Mutations at the interface between a minibinder and a FAS1 domain-containing protein

The target is a FAS1 domain-containing protein from Volvox reticuliferus.

Target sequence: MTLLAPNDDAWWEAALRMNLASPEEILGQTMANLRALVWAHVIPANLPPTKLRSQLYASSGGPAAGSISFIISPGDITVQTPTTDAHVVVMGLGDACSAAVYVVSRLLVPQQLPDVLKVLPAPTEKRK

Starting binder sequence: SFFNEAFAIMVLGTEAKGLSDKILKKLIKKILKEVKKLKGYSEEEKMKRIIEIAKKLVEEARKQ

Co-folded model of the target and the binder:
């Protein structure tokens, strides 16, 4: 599988856009929202840098997440979804892991989430 | 850092597709404890170990 993992700045930027106090609150939403968020960052194919192409890929989140498009140029990979333009900031985890991981500059927010976000000051029930 | 914990949850959620919410919540608690033990490793090595731990936890959970 291929995972697009947001860096710390990406998580903080997303929390601000969602009116949440911290990135932890993004991960503390309902389990349905958590799964939808995770699957929007996953391509169900092993795409190391040598196999990655400038094309649309279906995410594991399906149409609700939106397709993932790459724009590949020398030394730069841009990731586009219907909601987000991001850059790859770290190219691929080592080949020995059998999974491709790309660190990205923004959270790939799904087009649709199953549940309404719990906006501040509502407490997150399932943390720790 | 937050990245390591978020990464662990994302990898686990990917590997645990089809497992119940109750099981996934339990595995999240377990993997976050394991992430705390990775202090001192490089970020690349932490990510590799997190992937291995997540696969192992899910594999064990599927056997039960």
């Amino acid at each position: 599988m291929t995972l697009l993992a947001p860096n710390d700045d990406a998580w903080w930027e997303a929390a601000l856009r969602m009116n949440l106090a911290s990135p932890e609150e993004i991960l503390g939403q309902t389990m349905a929202n958590l799964r939808a968020l995770v699957w929007a960052h996953v391509i169900p194919a092993n795409l190391p840098p040598t196999k990655l192409r400038s094309q649309l890929y279906a995410s594991s989140g399906g149409p609700a997440a939106g397709s993932i498009s790459f724009i590949i140029s020398p030394g730069d990979i841009t990731v586009q979804t219907p909601t987000t333009d991001a850059h790859v900031v770290v190219m691929g985890l080592g080949d020995a892991c059998s999974a491709a991981v790309y660190v990205v500059s923004r959270l790939l927010v799904p087009q649709q989430l199953p549940d309404v976000l719990k906006v501040l000051p509502a407490p997150t029930e399932k943390r720790k | 850092s937050f990245f390591n914990e978020a990464f662990a949850i994302m990898v686990l959620g990917t590997e645990a597709k089809g497992l119940s919410d109750k099981i996934l919540k339990k595995l999240i608690k377990k993997i976050l404890k394991e992430v705390k033990k990775l202090k001192g490793y490089s970020e690349e090595e932490k990510m590799k170990r997190i992937i291995e731990i997540a696969k192992k936890l899910v594999e064990e959970a599927r056997k039960q």

All structures and binding effects described here come from computation rather than measurement.

The first round mutates the binder's aspartate 21 to glutamate and lysine 25 to phenylalanine. Both original residues touch target Met31, and Asp21 forms a salt bridge with target Arg35. The variant is predicted to bind worse than the start. Both Met31 contacts survive but the bridge does not, perhaps because the longer glutamate misplaces its charge.

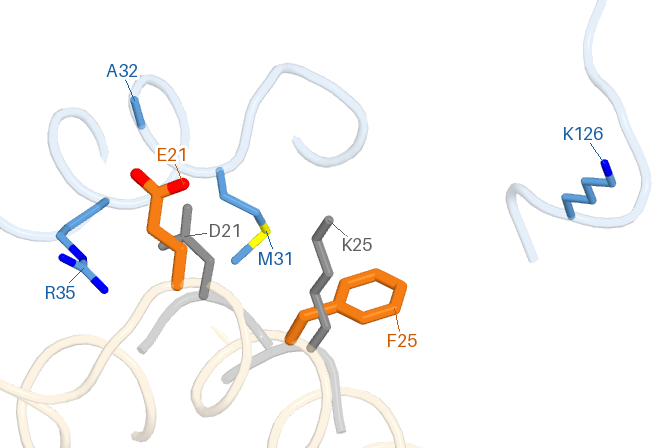
Aspartate 21 to glutamate and lysine 25 to phenylalanine (old side chains gray, new orange), with target Met31 and Arg35 (blue). Only one of the repeated predictions is pictured each time, with dashes for its possible hydrogen bonds; a bond that most other predictions lack is treated as absent in the text.

Next, serine 1, which grazes target Asp8, and the bridging aspartate 21 both change to lysine. Predicted binding is about the same. Lys1 finds no lasting partner, and the binder settles differently, with Lys21 against target Val90, Gly92 and Leu93 and hydrogen-bonded to the Met91 backbone. These contacts may offset the lost bridge. The start remains the working design.

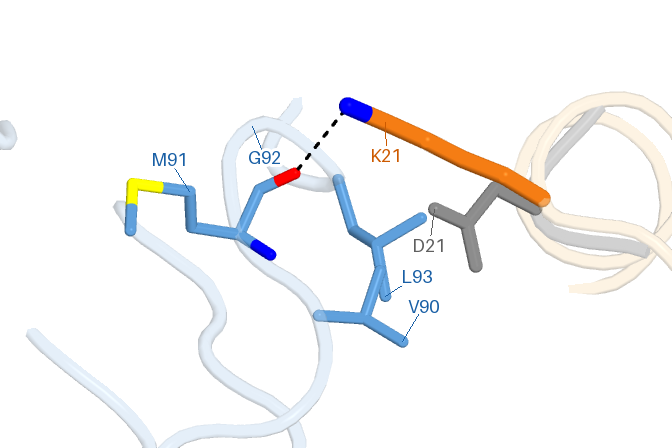
Aspartate 21 to lysine near target Val90 to Leu93, with the old binder overlaid on the new pose.

Serine 1 to histidine is then paired with phenylalanine 3 to leucine. The Phe3 ring lies against target Ala5, Pro6, Asn7 and Val103. This pair is predicted to bind worse. His1 makes no stable contact, and Leu3 touches only target Asn7 and Asp8, suggesting that leucine cannot cover the ring's surface.

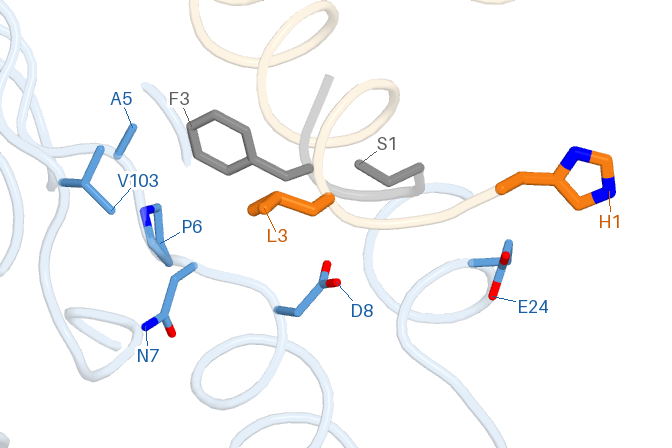
Phenylalanine 3 to leucine and serine 1 to histidine, with target Ala5 to Asp8 and Val103.

Round four changes phenylalanine 2 to methionine and glutamate 15 to tyrosine. Phe2 rests on target Trp11, Pro23, Glu24 and Leu27, while Glu15 has no regular partner. The result is predicted to bind better and becomes the working design. Met2 retains target Trp11 and Pro23, and Tyr15 reaches target Met1. New hydrogen bonds link Ser1 and the Met2 backbone to target Asp8, and the Gly13 backbone to target Trp39. Flexible methionine may let the helix tip settle, though either mutation could supply the gain.

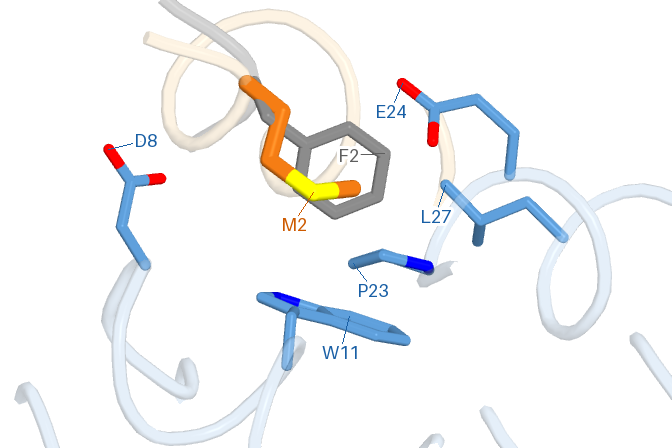
Phenylalanine 2 to methionine, with target Asp8, Trp11 and Pro23.

Methionine 2 to histidine and phenylalanine 7 to tryptophan follow. Met2 touches target Trp11 and Pro23, and Phe7 covers target strand residues Leu3, Ala5 and Val101. Far worse binding is predicted. The binder repositions, placing His2 on target Met1 and Trp7 on target Leu27, Leu34 and Val38. Tryptophan may be too bulky for the original site.

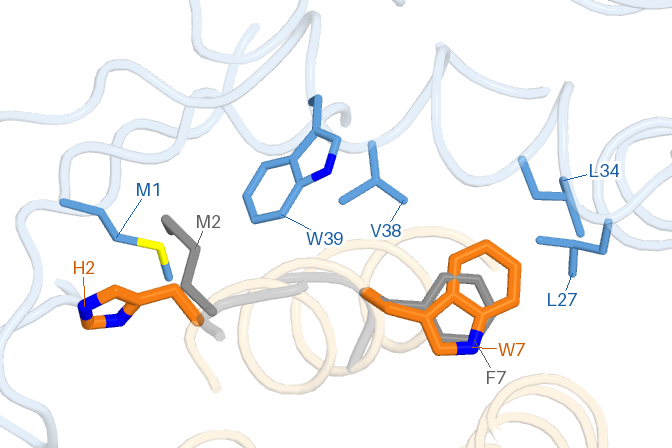
Phenylalanine 7 to tryptophan and methionine 2 to histidine near target Met1, Leu27 and Leu34, with the old binder overlaid on the new pose.

Round six takes alanine 6 to isoleucine and lysine 25 to phenylalanine, at contacts with target Trp11 and Met31 respectively. The variant is predicted to bind far worse. It cannot be placed reliably, so crowding of Trp11 by the branched isoleucine is only a conjecture.

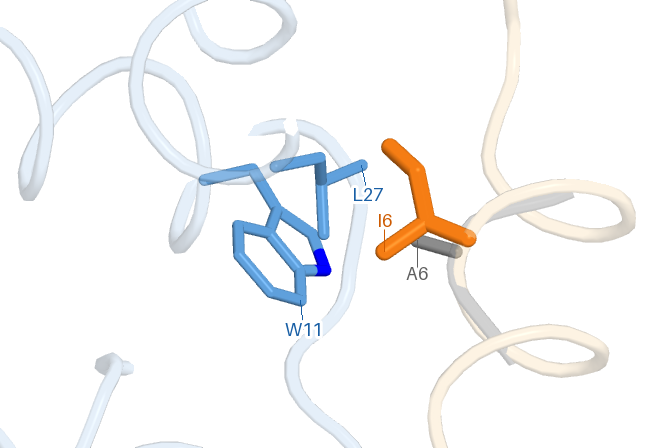
Alanine 6 to isoleucine, superimposed on the earlier pose beside target Trp11 and Leu27.

Leucine 19 to tryptophan comes with glutamate 44 to valine. The Leu19 backbone, in a loop, hydrogen-bonds to target Arg35, and Glu44, in the third helix, touches target Leu93. Binding is predicted to be far worse. Both contacts persist, but binder Met2 trades target Trp11 for Glu24, and it and Ser1 lose their bonds to target Asp8. A shift may be transmitted along the binder.

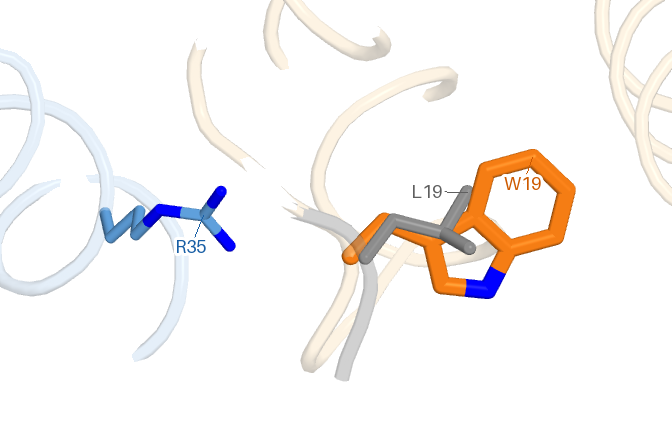
Leucine 19 to tryptophan beside target Arg35.

In round eight, aspartate 21 to serine and glutamate 44 to tryptophan alter the partners of target Arg35 and Leu93. This design is predicted to bind worse. It adopts another pose, with Ser21 brushing target Val90 and Leu93 and Trp44 on target Met31. The salt bridge probably helps to orient the binder.

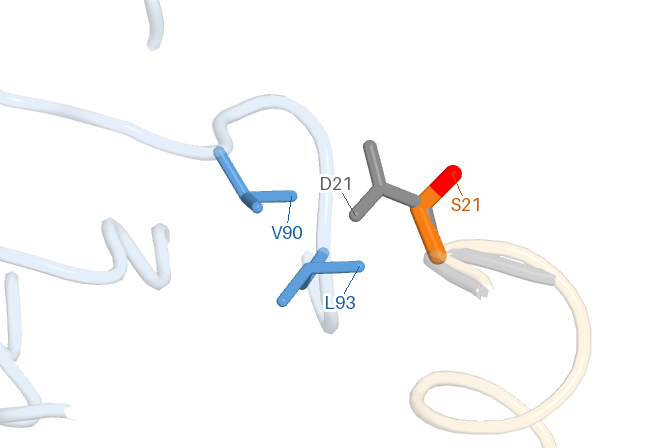
Aspartate 21 to serine near target Val90 and Leu93, with the old binder overlaid on the new pose.

Phenylalanine 7 to leucine is tried with isoleucine 9 to tyrosine. Phe7 sits on the target's strands and Ile9 on target Leu34. The prediction is for far worse binding. No dependable arrangement emerges, so a gap at position 7 cannot be distinguished from crowding at position 9.

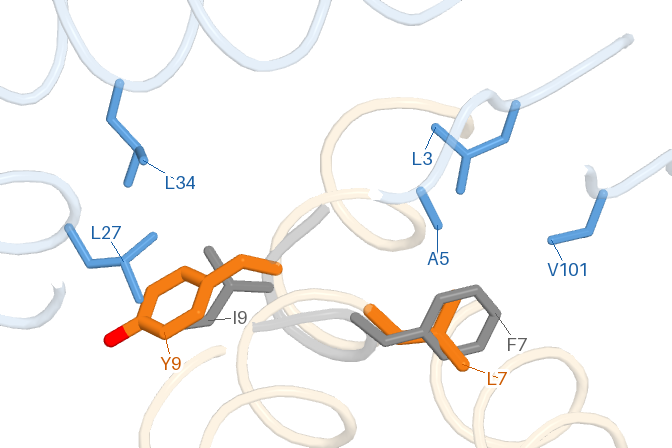
Isoleucine 9 to tyrosine and phenylalanine 7 to leucine, superimposed on the earlier pose beside target Leu3, Leu34 and Val101.

Round ten returns methionine 2 to phenylalanine and changes glycine 13 to serine. The outgoing residues bond through their backbones to target Asp8 and Trp39 respectively. The variant is predicted to bind worse. Phe2 regains its former contacts and Ser13 meets target Val38, but both bonds disappear, as does Ser1's bond to target Asp8. The added packing apparently fails to compensate.

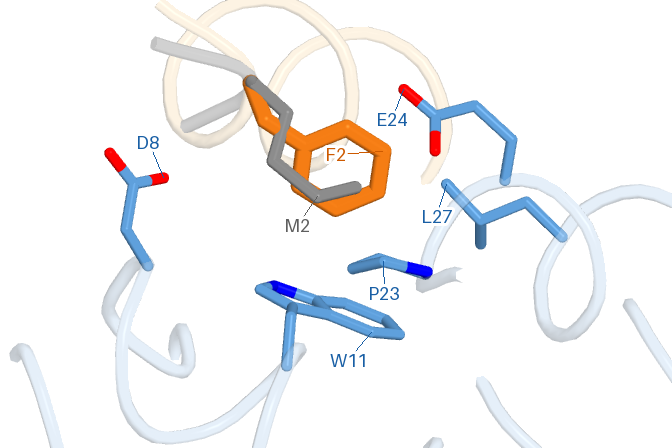
Methionine 2 to phenylalanine, with target Asp8, Trp11 and Leu27.

Phenylalanine 7 to leucine recurs, now with lysine 48 to histidine. Phe7 covers target Leu3, Ala5 and Val101, whereas Lys48 has no persistent contact in the working design. Predicted binding is far worse, and the binder's placement is uncertain. Since both Leu7 variants behave this way, loss of the ring is the likelier cause.

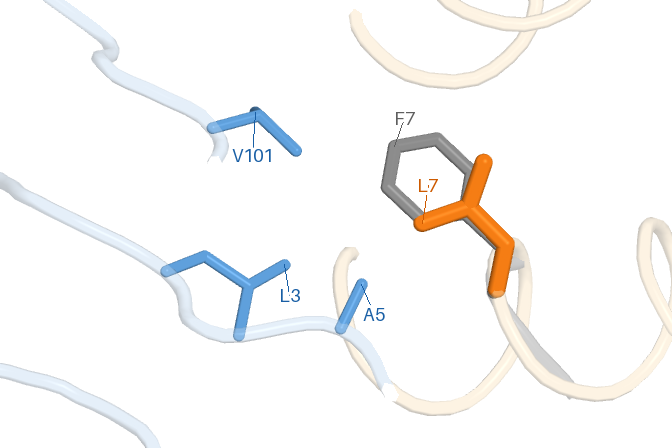
Phenylalanine 7 to leucine, superimposed on the earlier pose beside target Leu3, Ala5 and Val101.

The next mutations are isoleucine 28 to threonine and glutamate 44 to tryptophan. Ile28, in the second helix, skims target Met31 and Leu34, and Glu44 touches target Leu93. This combination is predicted to bind far worse. Trp44 lies on target Gly92 and Leu93, but Thr28 makes no lasting contact and binder Ile9 loses target Leu34. Ile28 may support the hydrophobic packing around it.

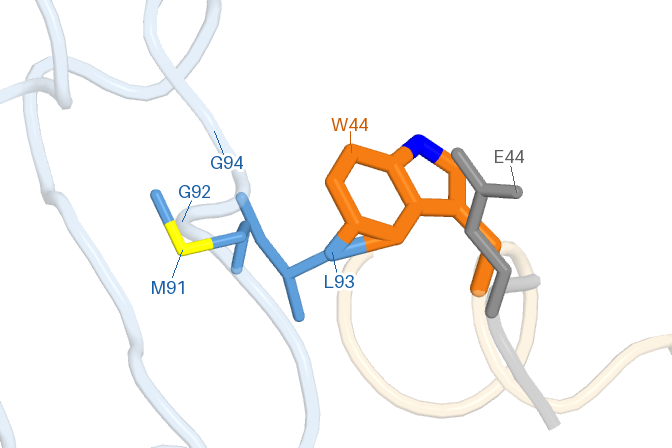
Glutamate 44 to tryptophan, with target Gly92 and Leu93.

Round thirteen changes alanine 6 to serine and lysine 17 to aspartate, at contacts with target Trp11 and Trp39 respectively. The variant is predicted to bind better, and both mutations enter the working design. Both contacts remain, Ser6 adds a hydrogen bond to Trp11, and binder Met2 now packs against target Asp8. A small hydroxyl plausibly suits the tryptophan's polar ring nitrogen, although Asp17 may also contribute.

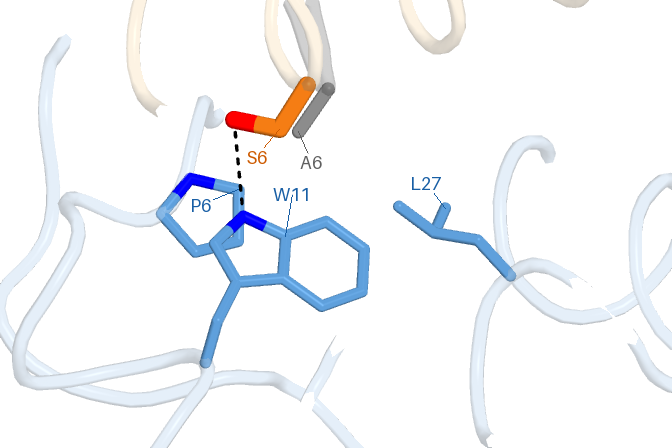
Alanine 6 to serine, with target Pro6, Trp11 and Leu27.

Serine 6 to alanine and aspartate 17 to isoleucine revisit those two tryptophan contacts. Far worse binding is predicted. Each new residue still touches its tryptophan, but the serine's hydrogen bond is gone and binder Met2 no longer packs against target Asp8 or Trp11. A hydrophobic residue in the loop may add to the cost.

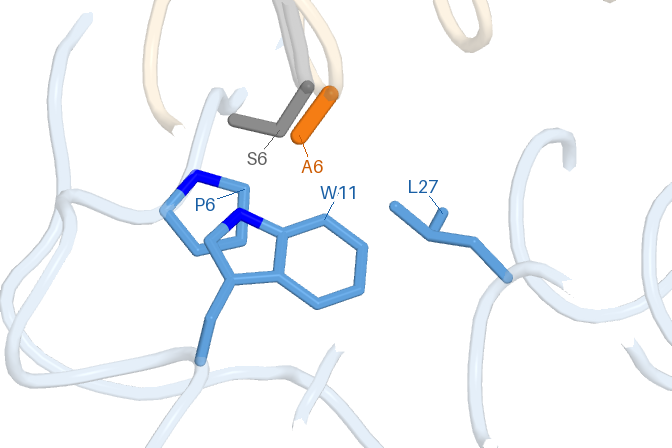
Serine 6 to alanine, with target Pro6, Trp11 and Leu27.

Round fifteen combines alanine 16 to glutamate with leucine 19 to tryptophan. Ala16 lightly touches target Arg35, to which the Leu19 backbone bonds. The design is predicted to bind far worse. Trp19 keeps that bond and Glu16 gains a salt bridge to Arg35, yet binder Met2, Tyr15 and Asp17 lose their packing against target Asp8, Met1 and Trp39 respectively. Both Trp19 variants lose distant contacts, suggesting that its bulk disturbs the fit.

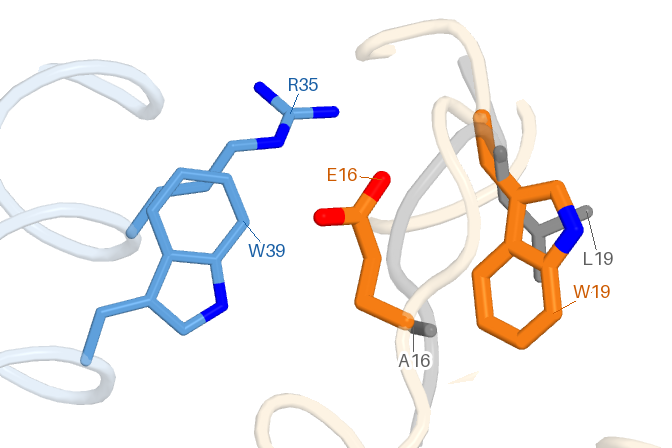
Alanine 16 to glutamate and leucine 19 to tryptophan, with target Arg35 and Trp39.

Aspartate 21 to leucine is then joined by lysine 55 to phenylalanine. Asp21 pairs with target Arg35, and Lys55 just reaches target Ser98. Binding is predicted to be far worse. In an altered pose, Leu21 meets target Val90 and Leu93 while Phe55 has no stable partner, again suggesting an orienting role for the bridge.

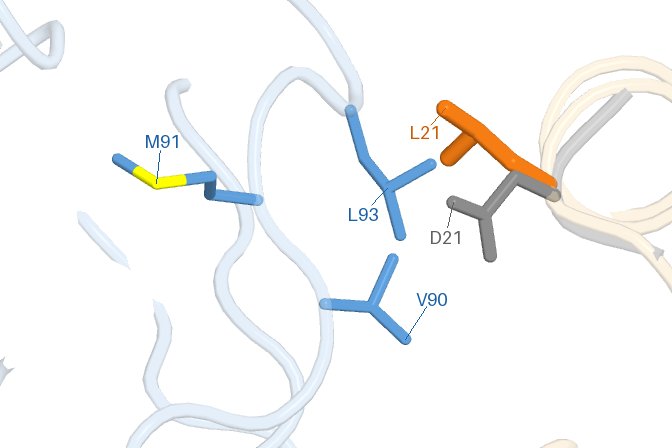
Aspartate 21 to leucine near target Val90 and Leu93, with the old binder overlaid on the new pose.

Round seventeen mutates isoleucine 9 to valine and aspartate 21 to proline. Ile9 now touches target Leu27 and Leu34, and Asp21 engages target Met31 and Arg35. The variant is predicted to bind far worse. The binder moves, bringing Val9 to target Leu3 and Pro21 to target Val90. Reduced packing and the missing charge could both matter.

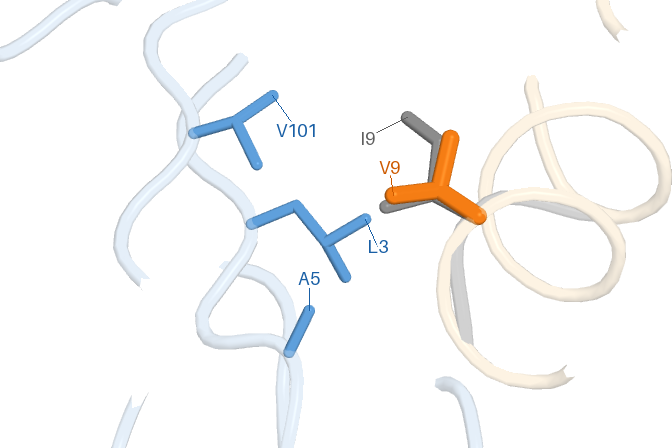
Isoleucine 9 to valine near target Leu3, Ala5 and Val101, with the old binder overlaid on the new pose.

Phenylalanine 3 to isoleucine accompanies leucine 24 to glutamine. Phe3 spans target Ala5 to Asn7 and Val103, and Leu24 rests on target Met31 and Arg35. The prediction is for far worse binding. On the target, Ile3 keeps only Asn7 and Val103, and Gln24 only Met31. Despite gains elsewhere, binder Ser1, Ile9 and Met10 also lose contacts. Both replacements probably thin the hydrophobic interface.

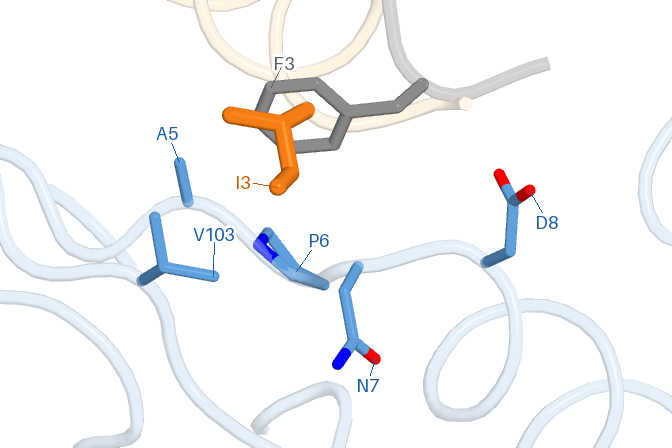
Phenylalanine 3 to isoleucine, with target Ala5 to Asp8 and Val103.

Round nineteen changes methionine 2 to phenylalanine and threonine 14 to glutamate. Met2 touches target Asp8, Trp11 and Pro23, and Thr14 touches target Met1 and Val42. This design is predicted to bind far worse. Phe2 recovers target Glu24 and Leu27, but neither it nor Ser1 bonds to target Asp8, and binder Ile9 and Asp17 lose contacts. Glu14 keeps the threonine's nonpolar neighbors, which probably suit its charge poorly.

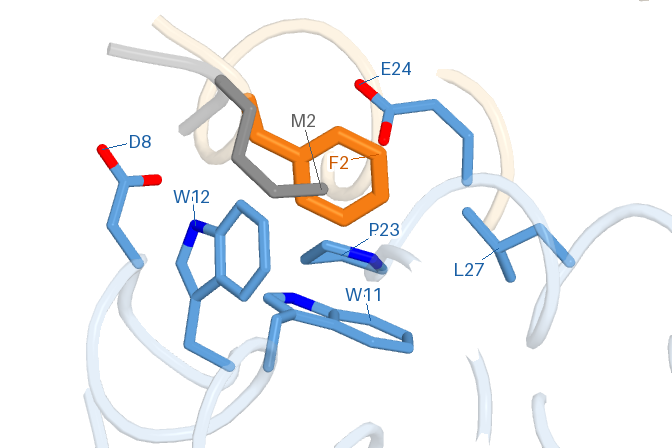
Methionine 2 to phenylalanine, with target Asp8, Trp11, Pro23 and Glu24.

The best design overall comes from round thirteen and carries phenylalanine 2 to methionine, alanine 6 to serine, glutamate 15 to tyrosine and lysine 17 to aspartate. It is predicted to bind far better than the start, with a confidently modelled interface.

Final binder sequence: SMFNESFAIMVLGTYADGLSDKILKKLIKKILKEVKKLKGYSEEEKMKRIIEIAKKLVEEARKQ

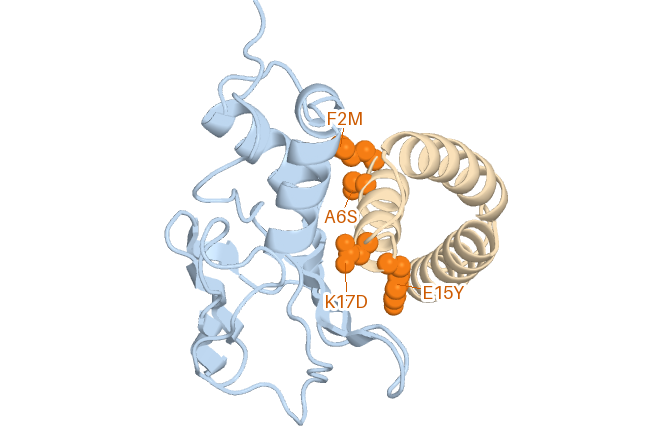
The final complex, with the target pale blue, the binder pale orange and the mutated side chains as orange spheres.

Against this target, the predictions favor a largely hydrophobic first helix. Binder Phe3 and Phe7 cover the target's strands, Ile9 meets target Leu27 and Leu34, and Met10, never varied, spans target Leu3, Pro6, Trp11, Val38 and His41. They also favor flexible Met2 near target Asp8 together with aromatic Tyr15 on target Met1, and small, hydrogen-bonding Ser6 at target Trp11 together with Asp17 at target Trp39. Target Arg35 is held by the backbone of binder Leu19 and Ser20 and by the short acidic side chain of Asp21, with nonpolar Leu24 alongside.

The predictions argue against aliphatic replacements for binder Phe3 or Phe7, tryptophan at 7, 19 or 44, bulk at 6, charge at 14 and polar residues at 24 or 28, although each was tested alongside another mutation. They also favor retaining aspartate at 21, since every variant without an acid there changes pose and none is predicted to bind better.